Client: The target is a bacterial phage tail collar domain-containing protein, and the binder is an antibody Fv, numbered sequentially along each chain.
Target sequence: MEAYIGTIQLFAGNYAPKDWAFCDGKLLNIRGNEAIFSIIGTQYGGDGHTTFALPNLPNVGDTRYIFCMVGIYPPRE
Starting design: VH: EVHLLESGGNLVQPGGSLRLSCAASGFTLSKNEMSWVRQAPGKGLEWVSGVFSSPDITDYADAVKGRFTITRDNSKNTLYLQMNSLRAEDTAIYYCAKYSLINGRFQLASWGQGTLVTVSS VL: DIQMTQSPSSLSASVGDRVTITCQASQDIEDYLAWYQQKPGKAPELRIYDADNLHTGVPSRFSGSGSGTDFTFTISSLQPEDIATYYCQQHEGLLSTFGPGTKVDIK

Backbone model:
């Protein structure tokens, strides 16, 4: 299944699926992640010069939120 | 087709102010990353300022921080560069450029013709 | 702060010659490097992205190589329409640093 970059879902596994990351507020370098940065900017942290952050979302029981890192670029128009 | 048309270049005295405009067509300016790049006469290219489309995040070269402000008016599909406290070193052709996302990276793929700013007494 | 240098600053060559321009970054930029061509009196045009990929419509005589800190731009057979100044550029998000340029002329 292919999702839009930036899609967030709950996931029950102990590891994030390939091309997904847990929403743990991790800082990312803009270099190598420009597409994600163009979608979420620094609204969740980072300096906007070299870094930005993923959302920091609390677990729901034993489940965790995952963020689509690689997928379909959401159309802007 | 993407088209960028700069205007507002003029002769100004040191310490003066000037606002450059870049009229955009063929794309929605508010949904695209943009930059100003300048070139002093006979010199190389120098990145000046840029803006991300969502959310609006701006950045500036050290040489212009605190003096230049990049803005846009989405109702007019126009990018601006407000230049204050102008110095002789700011004399240049100022280009408006649009980024494209190519293989997941921002590239300055579309450029206007430039507008000349001359700062002299 | 990343500094970019280019060599040579200018060159003259004959039609058909192989032309090589080098670019160095002050620190590791992986392959986040582009090459631009600026013909006299015109705006710059993107030619190479990601160090070695030709932009759409760029003739196959142009090529790029390198990674890390050392990069090369090559014109395999110089043509009269290739008279221009060539700039390398590193980028990180929106922030860009251009090299000082290499002016290419025909003898």
């Amino acid at each position: 299944m292919e999702a839009y970059i930036g899609t967030i879902q709950l996931f029950a596994g102990n590891y994030a699926p390939k091309d997904w990351a847990f929403c743990d507020g991790k800082l990312l370098n803009i270099r190598g992640n420009e597409a994600i940065f163009s979608i979420i900017g620094t609204q969740y942290g980072g300096d906007g010069h070299t870094t930005f952050a993923l959302p920091n979302l609390p677990n729901v029981g034993d489940t965790r939120y995952i963020f689509c890192m690689v997928g379909i670029y959401p159309p802007r128009e | 087709e993407v088209h960028l048309l700069e205007s507002g270049g003029n002769l100004v005295q040191p310490g003066g102010s000037l606002r450059l405009s870049c009229a955009a067509s063929g794309f929605t300016l508010s949904k695209n990353e943009m930059s100003w790049v300048r070139q002093a006469p006979g010199k190389g290219l120098e990145w000046v300022s840029g803006v991300f489309s969502s959310p609006d995040i701006t950045d500036y070269a050290d040489a212009v921080k605190g003096r230049f402000t990049i803005t846009r008016d989405n109702s007019k599909n126009t990018l601006y560069l407000q230049m204050n406290s102008l110095r002789a070193e700011d004399t240049a052709i100022y280009y408006c450029a649009k980024y494209s996302l190519i293989n997941g990276r921002f590239q300055l793929a579309s450029w206007g013709q430039g507008t000349l700013v001359t700062v002299s007494s | 702060d990343i500094q970019m240098t280019q060599s040579p600053s200018s060159l003259s060559a004959s039609v058909g010659d192989r032309v090589t321009i080098t670019c160095q970054a002050s620190q590791d930029i992986e392959d986040y490097l582009a090459w631009y061509q600026q013909k006299p009196g015109k705006a710059p045009e993107l030619r190479i992205y990601d160090a070695d990929n030709l932009h759409t419509g760029v003739p196959s005589r142009f090529s790029g190589s390198g990674s890390g800190t050392d990069f090369t731009f090559t014109i395999s057979s110089l043509q009269p329409e290739d008279i221009a100044t060539y700039y390398c550029q590193q980028h990180e998000g929106l922030l860009s640093t251009f090299g000082p340029g290499t002016k290419v002329d025909i003898k």
Structures and binding effects alike are computed, not measured: each call rests on how a structure prediction model scores the interface.

Client: Judge the VH S53V + D59L + F106W variant, with two substitutions in CDR-H2 and one in CDR-H3: does binding to the target drop?

Consultant: Yes, predicted binding drops, and the model finds no reliable placement for the variant. In the starting design, S53 hydrogen-bonds to target R76, D59 hydrogen-bonds to target H49, and F106 packs against target E34 and S38. V53 and L59 have nonpolar side chains that can't replace those hydrogen bonds, which may be the problem. The role of W106 can't be separated. The starting design stays the running best.

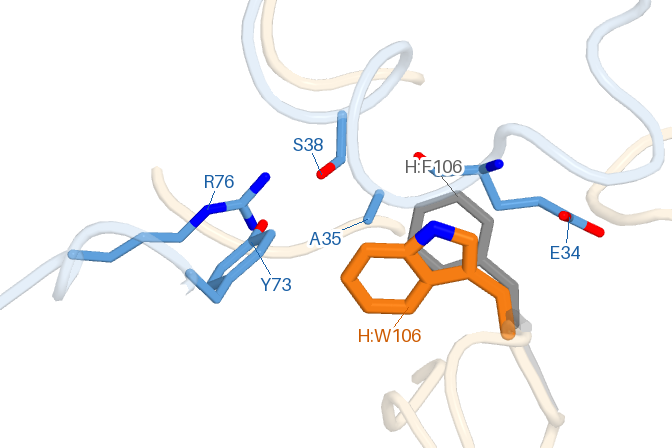
Close-up of VH F106W laid onto the earlier design's pose, near target E34, A35, S38, Y73 and R76; the old side chain is gray, the new one orange and the target blue. Only one of the repeated predictions is pictured each time, with dashes for its possible hydrogen bonds; some don't hold up in repeat predictions, and the text doesn't count them.

Client: Thinking about VH F52V + S54Q + I57L for the binder, all in CDR-H2. Worth it?

Consultant: Probably not; binding is predicted to fall, again without a trustworthy pose. F52 packs on target F37, and I57 covers target F37, G41 and T42, while S54 sits at the margin of this patch. Valine is smaller than phenylalanine and has no aromatic ring, so lost cover over F37 is a plausible cause. The running best is unchanged.

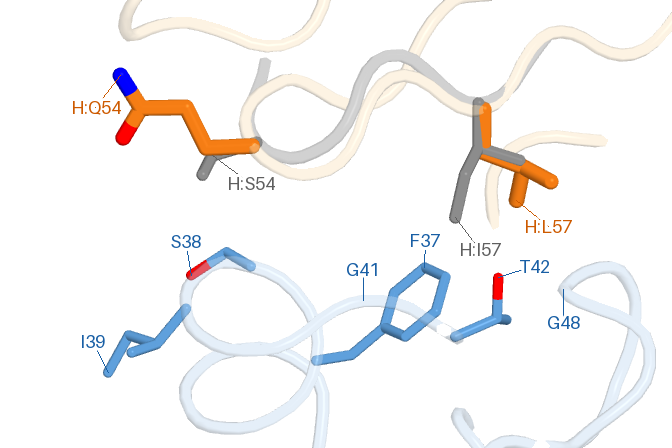
Close-up of VH I57L and S54Q laid onto the earlier design's pose, near target F37, S38, I39, G41, T42 and G48.

Client: If VH S53G + G104N + F106M went into the binder, one substitution in CDR-H2 and two in CDR-H3, would the complex with the target be more or less stable?

Consultant: About equally stable, by prediction. G53 loses the hydrogen bond to target R76, but VH N32 now makes one. M106 still packs on target E34 and S38 and adds a backbone hydrogen bond to E34. N104 stays peripheral, near E34 and A35. These gains may offset the loss. With no improvement, nothing is carried forward.

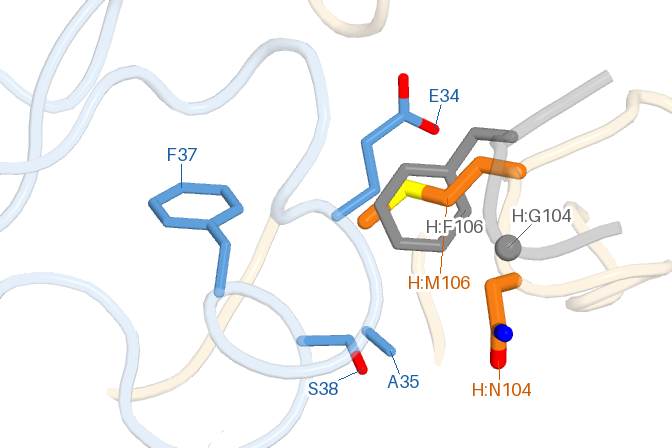
Close-up of VH F106M and G104N, near target E34, A35, F37 and S38.

Client: Is VH N32Y + VL Y32F, in CDR-H1 and CDR-L1, tolerated without loss of affinity?

Consultant: Yes, tolerated, with predicted affinity unchanged. VL F32 still packs on target R31 and G32, though it lacks the hydroxyl and loses the hydrogen bond to G32's backbone. VH Y32, like N32 before it, has only marginal contact, near target R76 and E77. VH I57 also loses its packing on F37, and VL E92 its salt bridge with R31, so the contacts don't explain why the prediction holds steady. The running best remains the starting design.

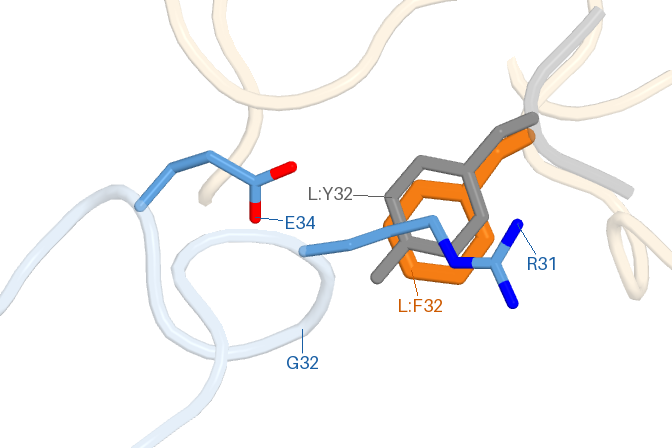
Close-up of VL Y32F, near target R31, G32 and E34.

Client: Any binding benefit from VH L101Y + G104K, both in CDR-H3?

Consultant: None predicted. It's a liability, and the pose is uncertain. L101 packs on target A35 and Y73, while G104 lies at the edge, near E34 and A35. Tyrosine is larger and more polar than leucine, so it may fit this spot poorly, but K104 could share the blame. The running best stands.

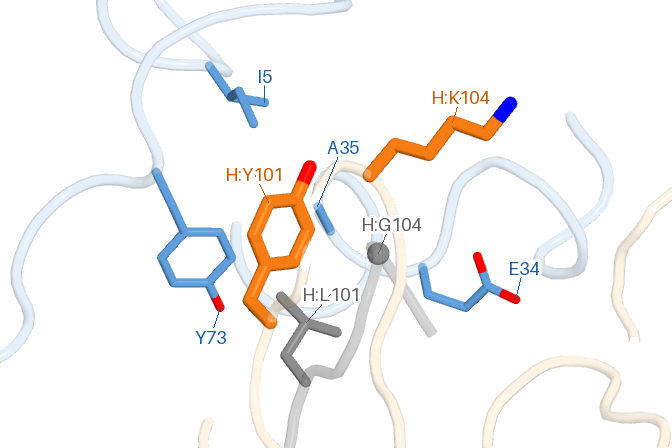
Close-up of VH L101Y and G104K, near target I5, E34, A35 and Y73.

Client: Judge the VH E33M + S53F + I57Y variant, spanning CDR-H1 and CDR-H2: does binding to the target drop?

Consultant: Yes, a drop is predicted, with no dependable pose. E33 forms a salt bridge with target R76, S53 hydrogen-bonds to the same arginine, and I57 packs on F37, G41 and T42. Methionine carries no charge, so losing the salt bridge is a likely contributor, though three changes arrive together. The running best is kept.

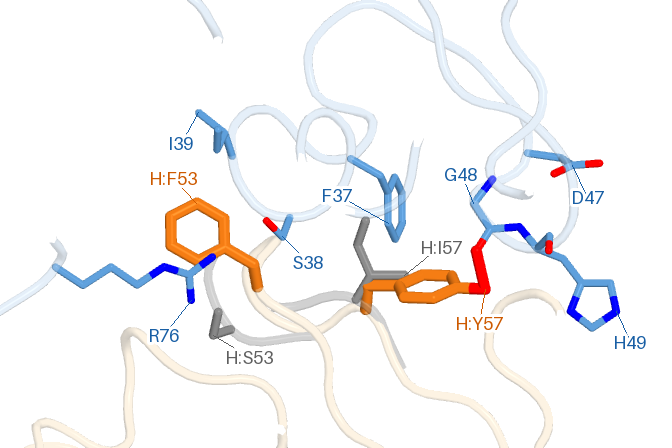
Close-up of VH I57Y and S53F, near target F37, S38, I39, D47, G48, H49 and R76.

Client: Thinking about VH N32Y + F106M for the binder, in CDR-H1 and CDR-H3. Worth it?

Consultant: Probably, yes; a gain in binding is predicted. Y32 now packs on target R76 and E77 and hydrogen-bonds to E77, where N32 had only marginal contact. M106 shifts its packing from E34 and S38 to F37. VH F52 also gains contact with S38 and G41, though I57 loses F37. Tyrosine's larger, aromatic side chain may help, but neither substitution is isolated. Both carry forward in the new running best.

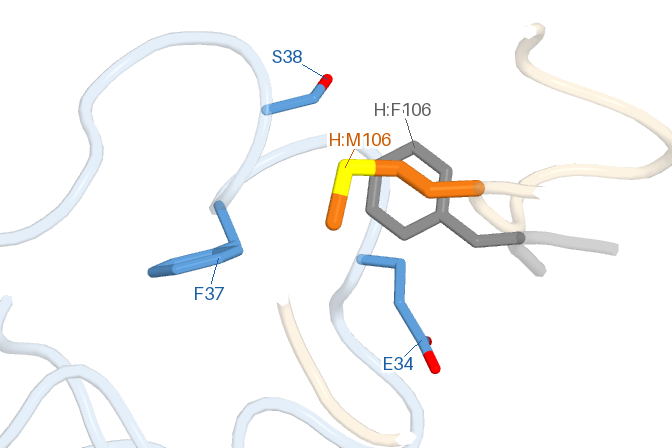
Close-up of VH F106M, near target E34, F37 and S38.

Client: If VH D59R + R105L + VL D28R went in, at CDR-H2, CDR-H3 and CDR-L1, would the complex be more or less stable?

Consultant: Less stable, by prediction. R59 trades D59's hydrogen bond to target H49 for one to G48's backbone. L105 packs on G32 instead of E34, and VL R28 loses D28's marginal contact with R31. New hydrogen bonds from VL H91 and G93 to E34 don't rescue the prediction. Placing R28 near R31, another positive charge, may hurt. The running best doesn't change.

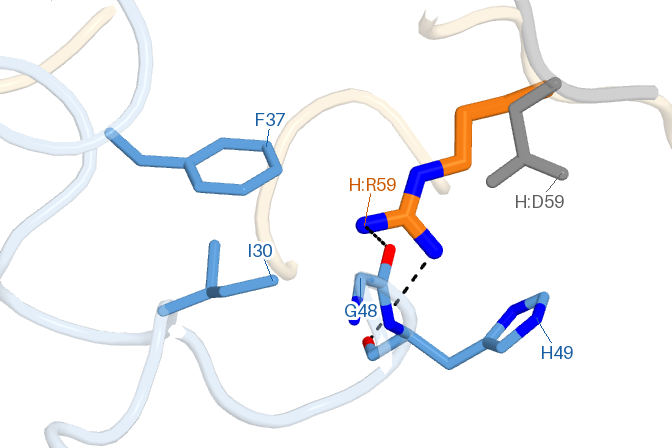
Close-up of VH D59R, with the old binder laid onto the new pose, near target I30, F37, G48 and H49.

Client: Is VH S54Y + VL Y32M, in CDR-H2 and CDR-L1, tolerated without loss of affinity?

Consultant: No, affinity is predicted to be lost. VH Y54 gains packing on target I39 and I40. VL M32 keeps R31 and G32 but loses Y32's packing on E34 and its hydrogen bonds to E34 and G32's backbone. VH F52 also lets go of S38 and G41. Because VL F32 was tolerated earlier, the missing aromatic ring is a likelier suspect than the missing hydroxyl. The running best stays.

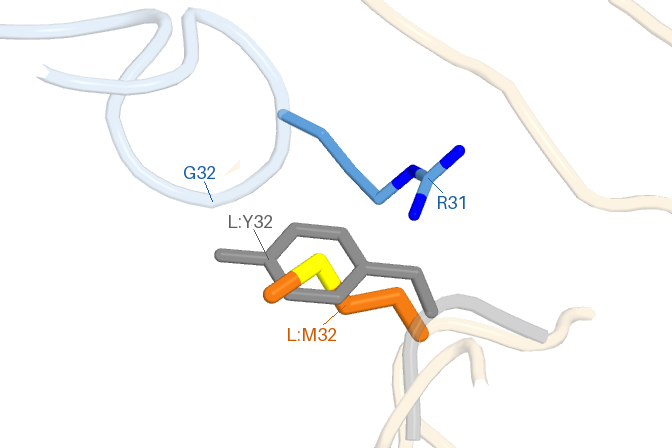
Close-up of VL Y32M, with the old binder laid onto the new pose, near target R31 and G32.

Client: Any binding benefit from VH L29F + S100G + VL Y32F, in CDR-H1, CDR-H3 and CDR-L1?

Consultant: Yes, a predicted benefit. VH 29 and 100 don't touch the target before or after. VL F32 keeps its packing on target R31 but loses E34 and both hydrogen bonds. Elsewhere, VH M106 packs on E34 and VL G93 adds a backbone hydrogen bond to it, while VL E92 loses its salt bridge with R31. Keeping an aromatic ring at VL 32 may matter, but the gain can't be assigned. All three substitutions join the running best.

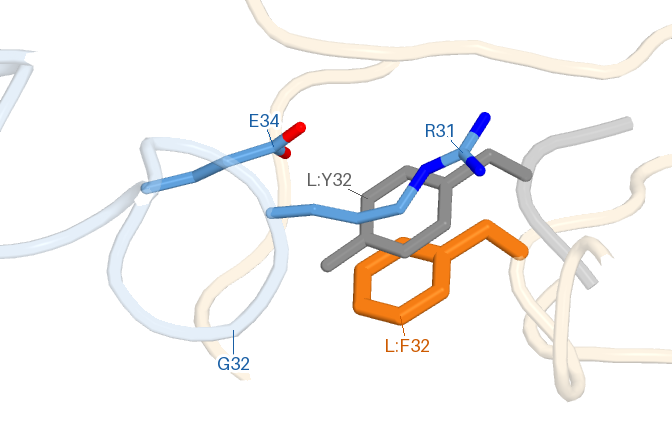
Close-up of VL Y32F, near target R31, G32 and E34.

Client: Judge the VH P55G + G104N + VL S96A variant, in CDR-H2, CDR-H3 and CDR-L3: does binding to the target drop?

Consultant: No, predicted binding climbs. N104 packs on target A35, replacing G104's backbone-to-backbone hydrogen bond there. VH 55 and VL 96 make no steady contact either way, and VH I57 regains F37. Asparagine offers a side chain that glycine lacks, which may help, though the credit remains shared. All three carry forward.

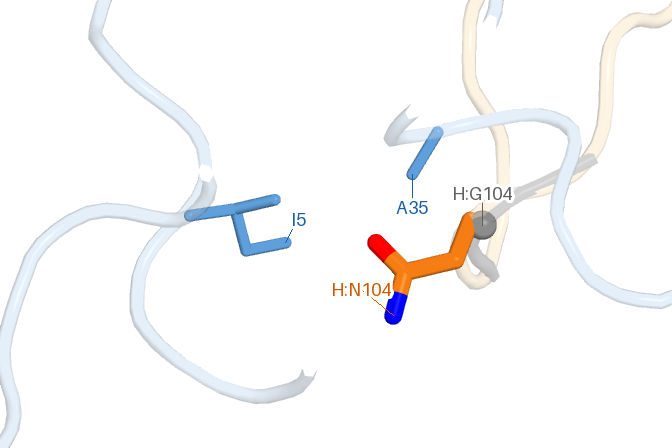
Close-up of VH G104N, near target I5 and A35.

Client: Thinking about VH I57N + R105K + VL F32L, in CDR-H2, CDR-H3 and CDR-L1. Worth it?

Consultant: Probably not; binding is predicted to fall sharply. N57 hydrogen-bonds to target T42 but gives up I57's packing on F37, G41, T42 and G48. VH K105 packs on E34, and VL L32 keeps R31 but not G32. Exchanging a nonpolar side chain for a polar one beside F37 is a plausible cause, though not an isolated one. The running best is retained.

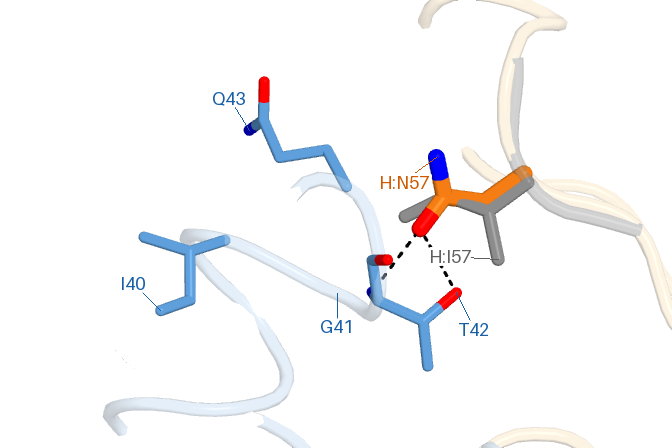
Close-up of VH I57N, with the old binder laid onto the new pose, near target I40, G41, T42 and Q43.

Client: If VH S54E + Q107L went into the binder, in CDR-H2 and CDR-H3, would the complex be more or less stable?

Consultant: More stable, by prediction. Neither position steadily touches the target before or after, so direct contacts don't explain the gain. Elsewhere, VL H91 hydrogen-bonds to target E34, and VL E92 packs on I30 and forms a salt bridge with R31. Any influence of the substitutions is presumably indirect. Both enter the running best.

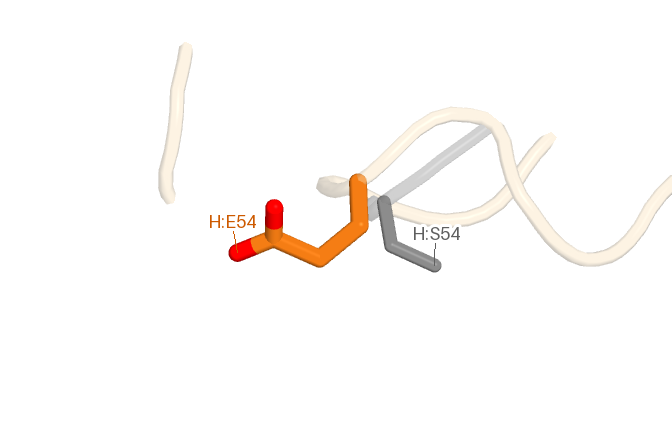
Close-up of VH S54E, with no target residue close enough to be drawn.

Client: Is VH S53N + N103G + VL N53K, in CDR-H2, CDR-H3 and CDR-L2, tolerated without loss of affinity?

Consultant: Yes, and predicted affinity even improves. None of the three positions has steady target contact, old or new. The one recorded gain is VH M106 packing on target S38, which doesn't show how the substitutions help. All three carry forward.

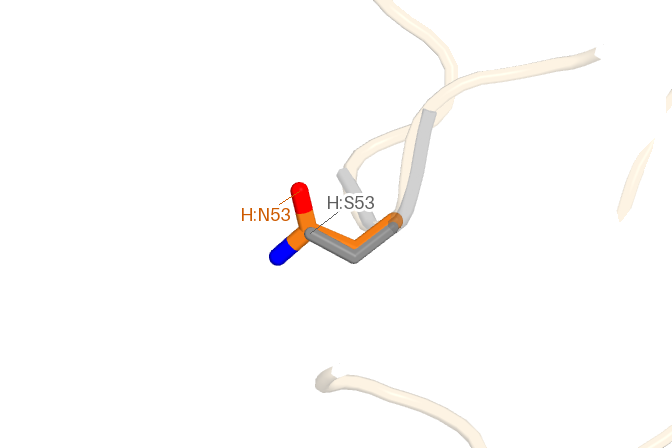
Close-up of VH S53N, with no target residue close enough to be drawn.

Client: Any binding benefit from VH Y32R + F52Y + VL Q90N, in CDR-H1, CDR-H2 and CDR-L3?

Consultant: None. It's a serious liability, by prediction. R32 still packs on target R76 but loses Y32's packing and hydrogen bond at E77. Y52 keeps F37 and G41, adding hydrogen bonds to their backbones, but loses S38. VL N90 preserves Q90's hydrogen bond to R31. Like charges at R32 and R76 probably repel, though the other changes may contribute. The running best is untouched.

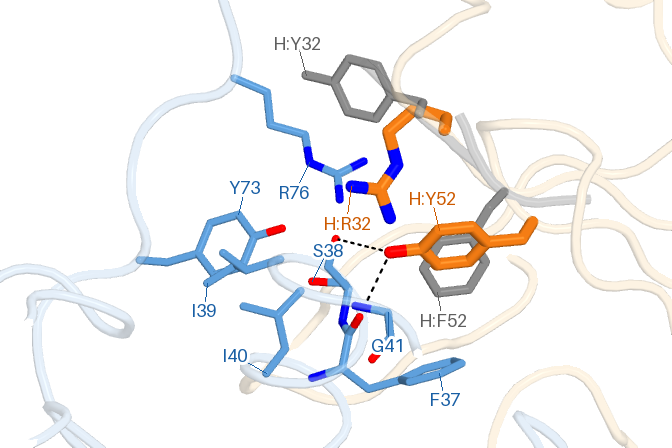
Close-up of VH F52Y and Y32R, near target F37, S38, I39, I40, G41, Y73 and R76.

Client: Which design is the overall best?

Consultant: The one completed by VH S53N + N103G + VL N53K, predicted to bind far better than the starting design.
Final design: VH: EVHLLESGGNLVQPGGSLRLSCAASGFTFSKYEMSWVRQAPGKGLEWVSGVFNEGDITDYADAVKGRFTITRDNSKNTLYLQMNSLRAEDTAIYYCAKYGLIGNRMLLASWGQGTLVTVSS VL: DIQMTQSPSSLSASVGDRVTITCQASQDIEDFLAWYQQKPGKAPELRIYDADKLHTGVPSRFSGSGSGTDFTFTISSLQPEDIATYYCQQHEGLLATFGPGTKVDIK

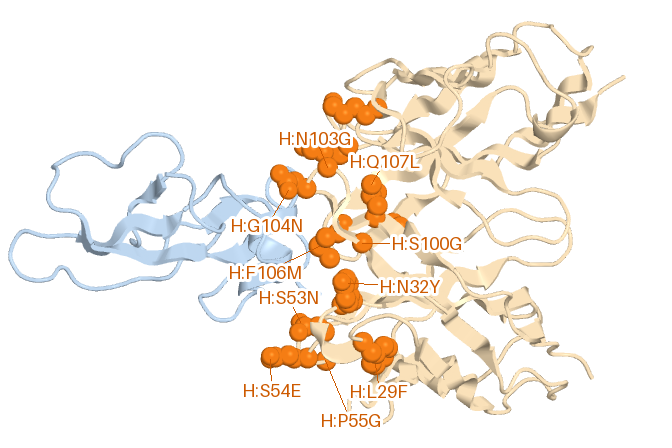
The whole final complex, with the target pale blue, the binder pale orange and the side chains that differ from the start as orange spheres.

Client: So what does this target want from a binder?

Consultant: The predictions favor a nonpolar CDR-H2 patch over target F37 and G41: phenylalanine at VH 52 and isoleucine at VH 57. Every replacement tried at either position sits in a losing variant, though always alongside other changes. In CDR-H3, they favor leucine at VH 101, against A35 and Y73, and methionine at VH 106, near E34, F37 and S38.

Charge matters around the two target arginines. VH E33 pairs with R76 and VL E92 with R31, although E92 itself is never varied. VH Y32 suits R76 and E77; avoid adding positive charge there. VH D59 serves H49, and both replacements tried there accompany losses.

At VL 32, an aromatic side chain looks safest: phenylalanine appears in neutral and improved variants, methionine and leucine only in losing ones. VH 53 accepts glycine or asparagine in such company, while valine and phenylalanine appear only in losses. Since most substitutions come in groups, these are leanings, not proven rules.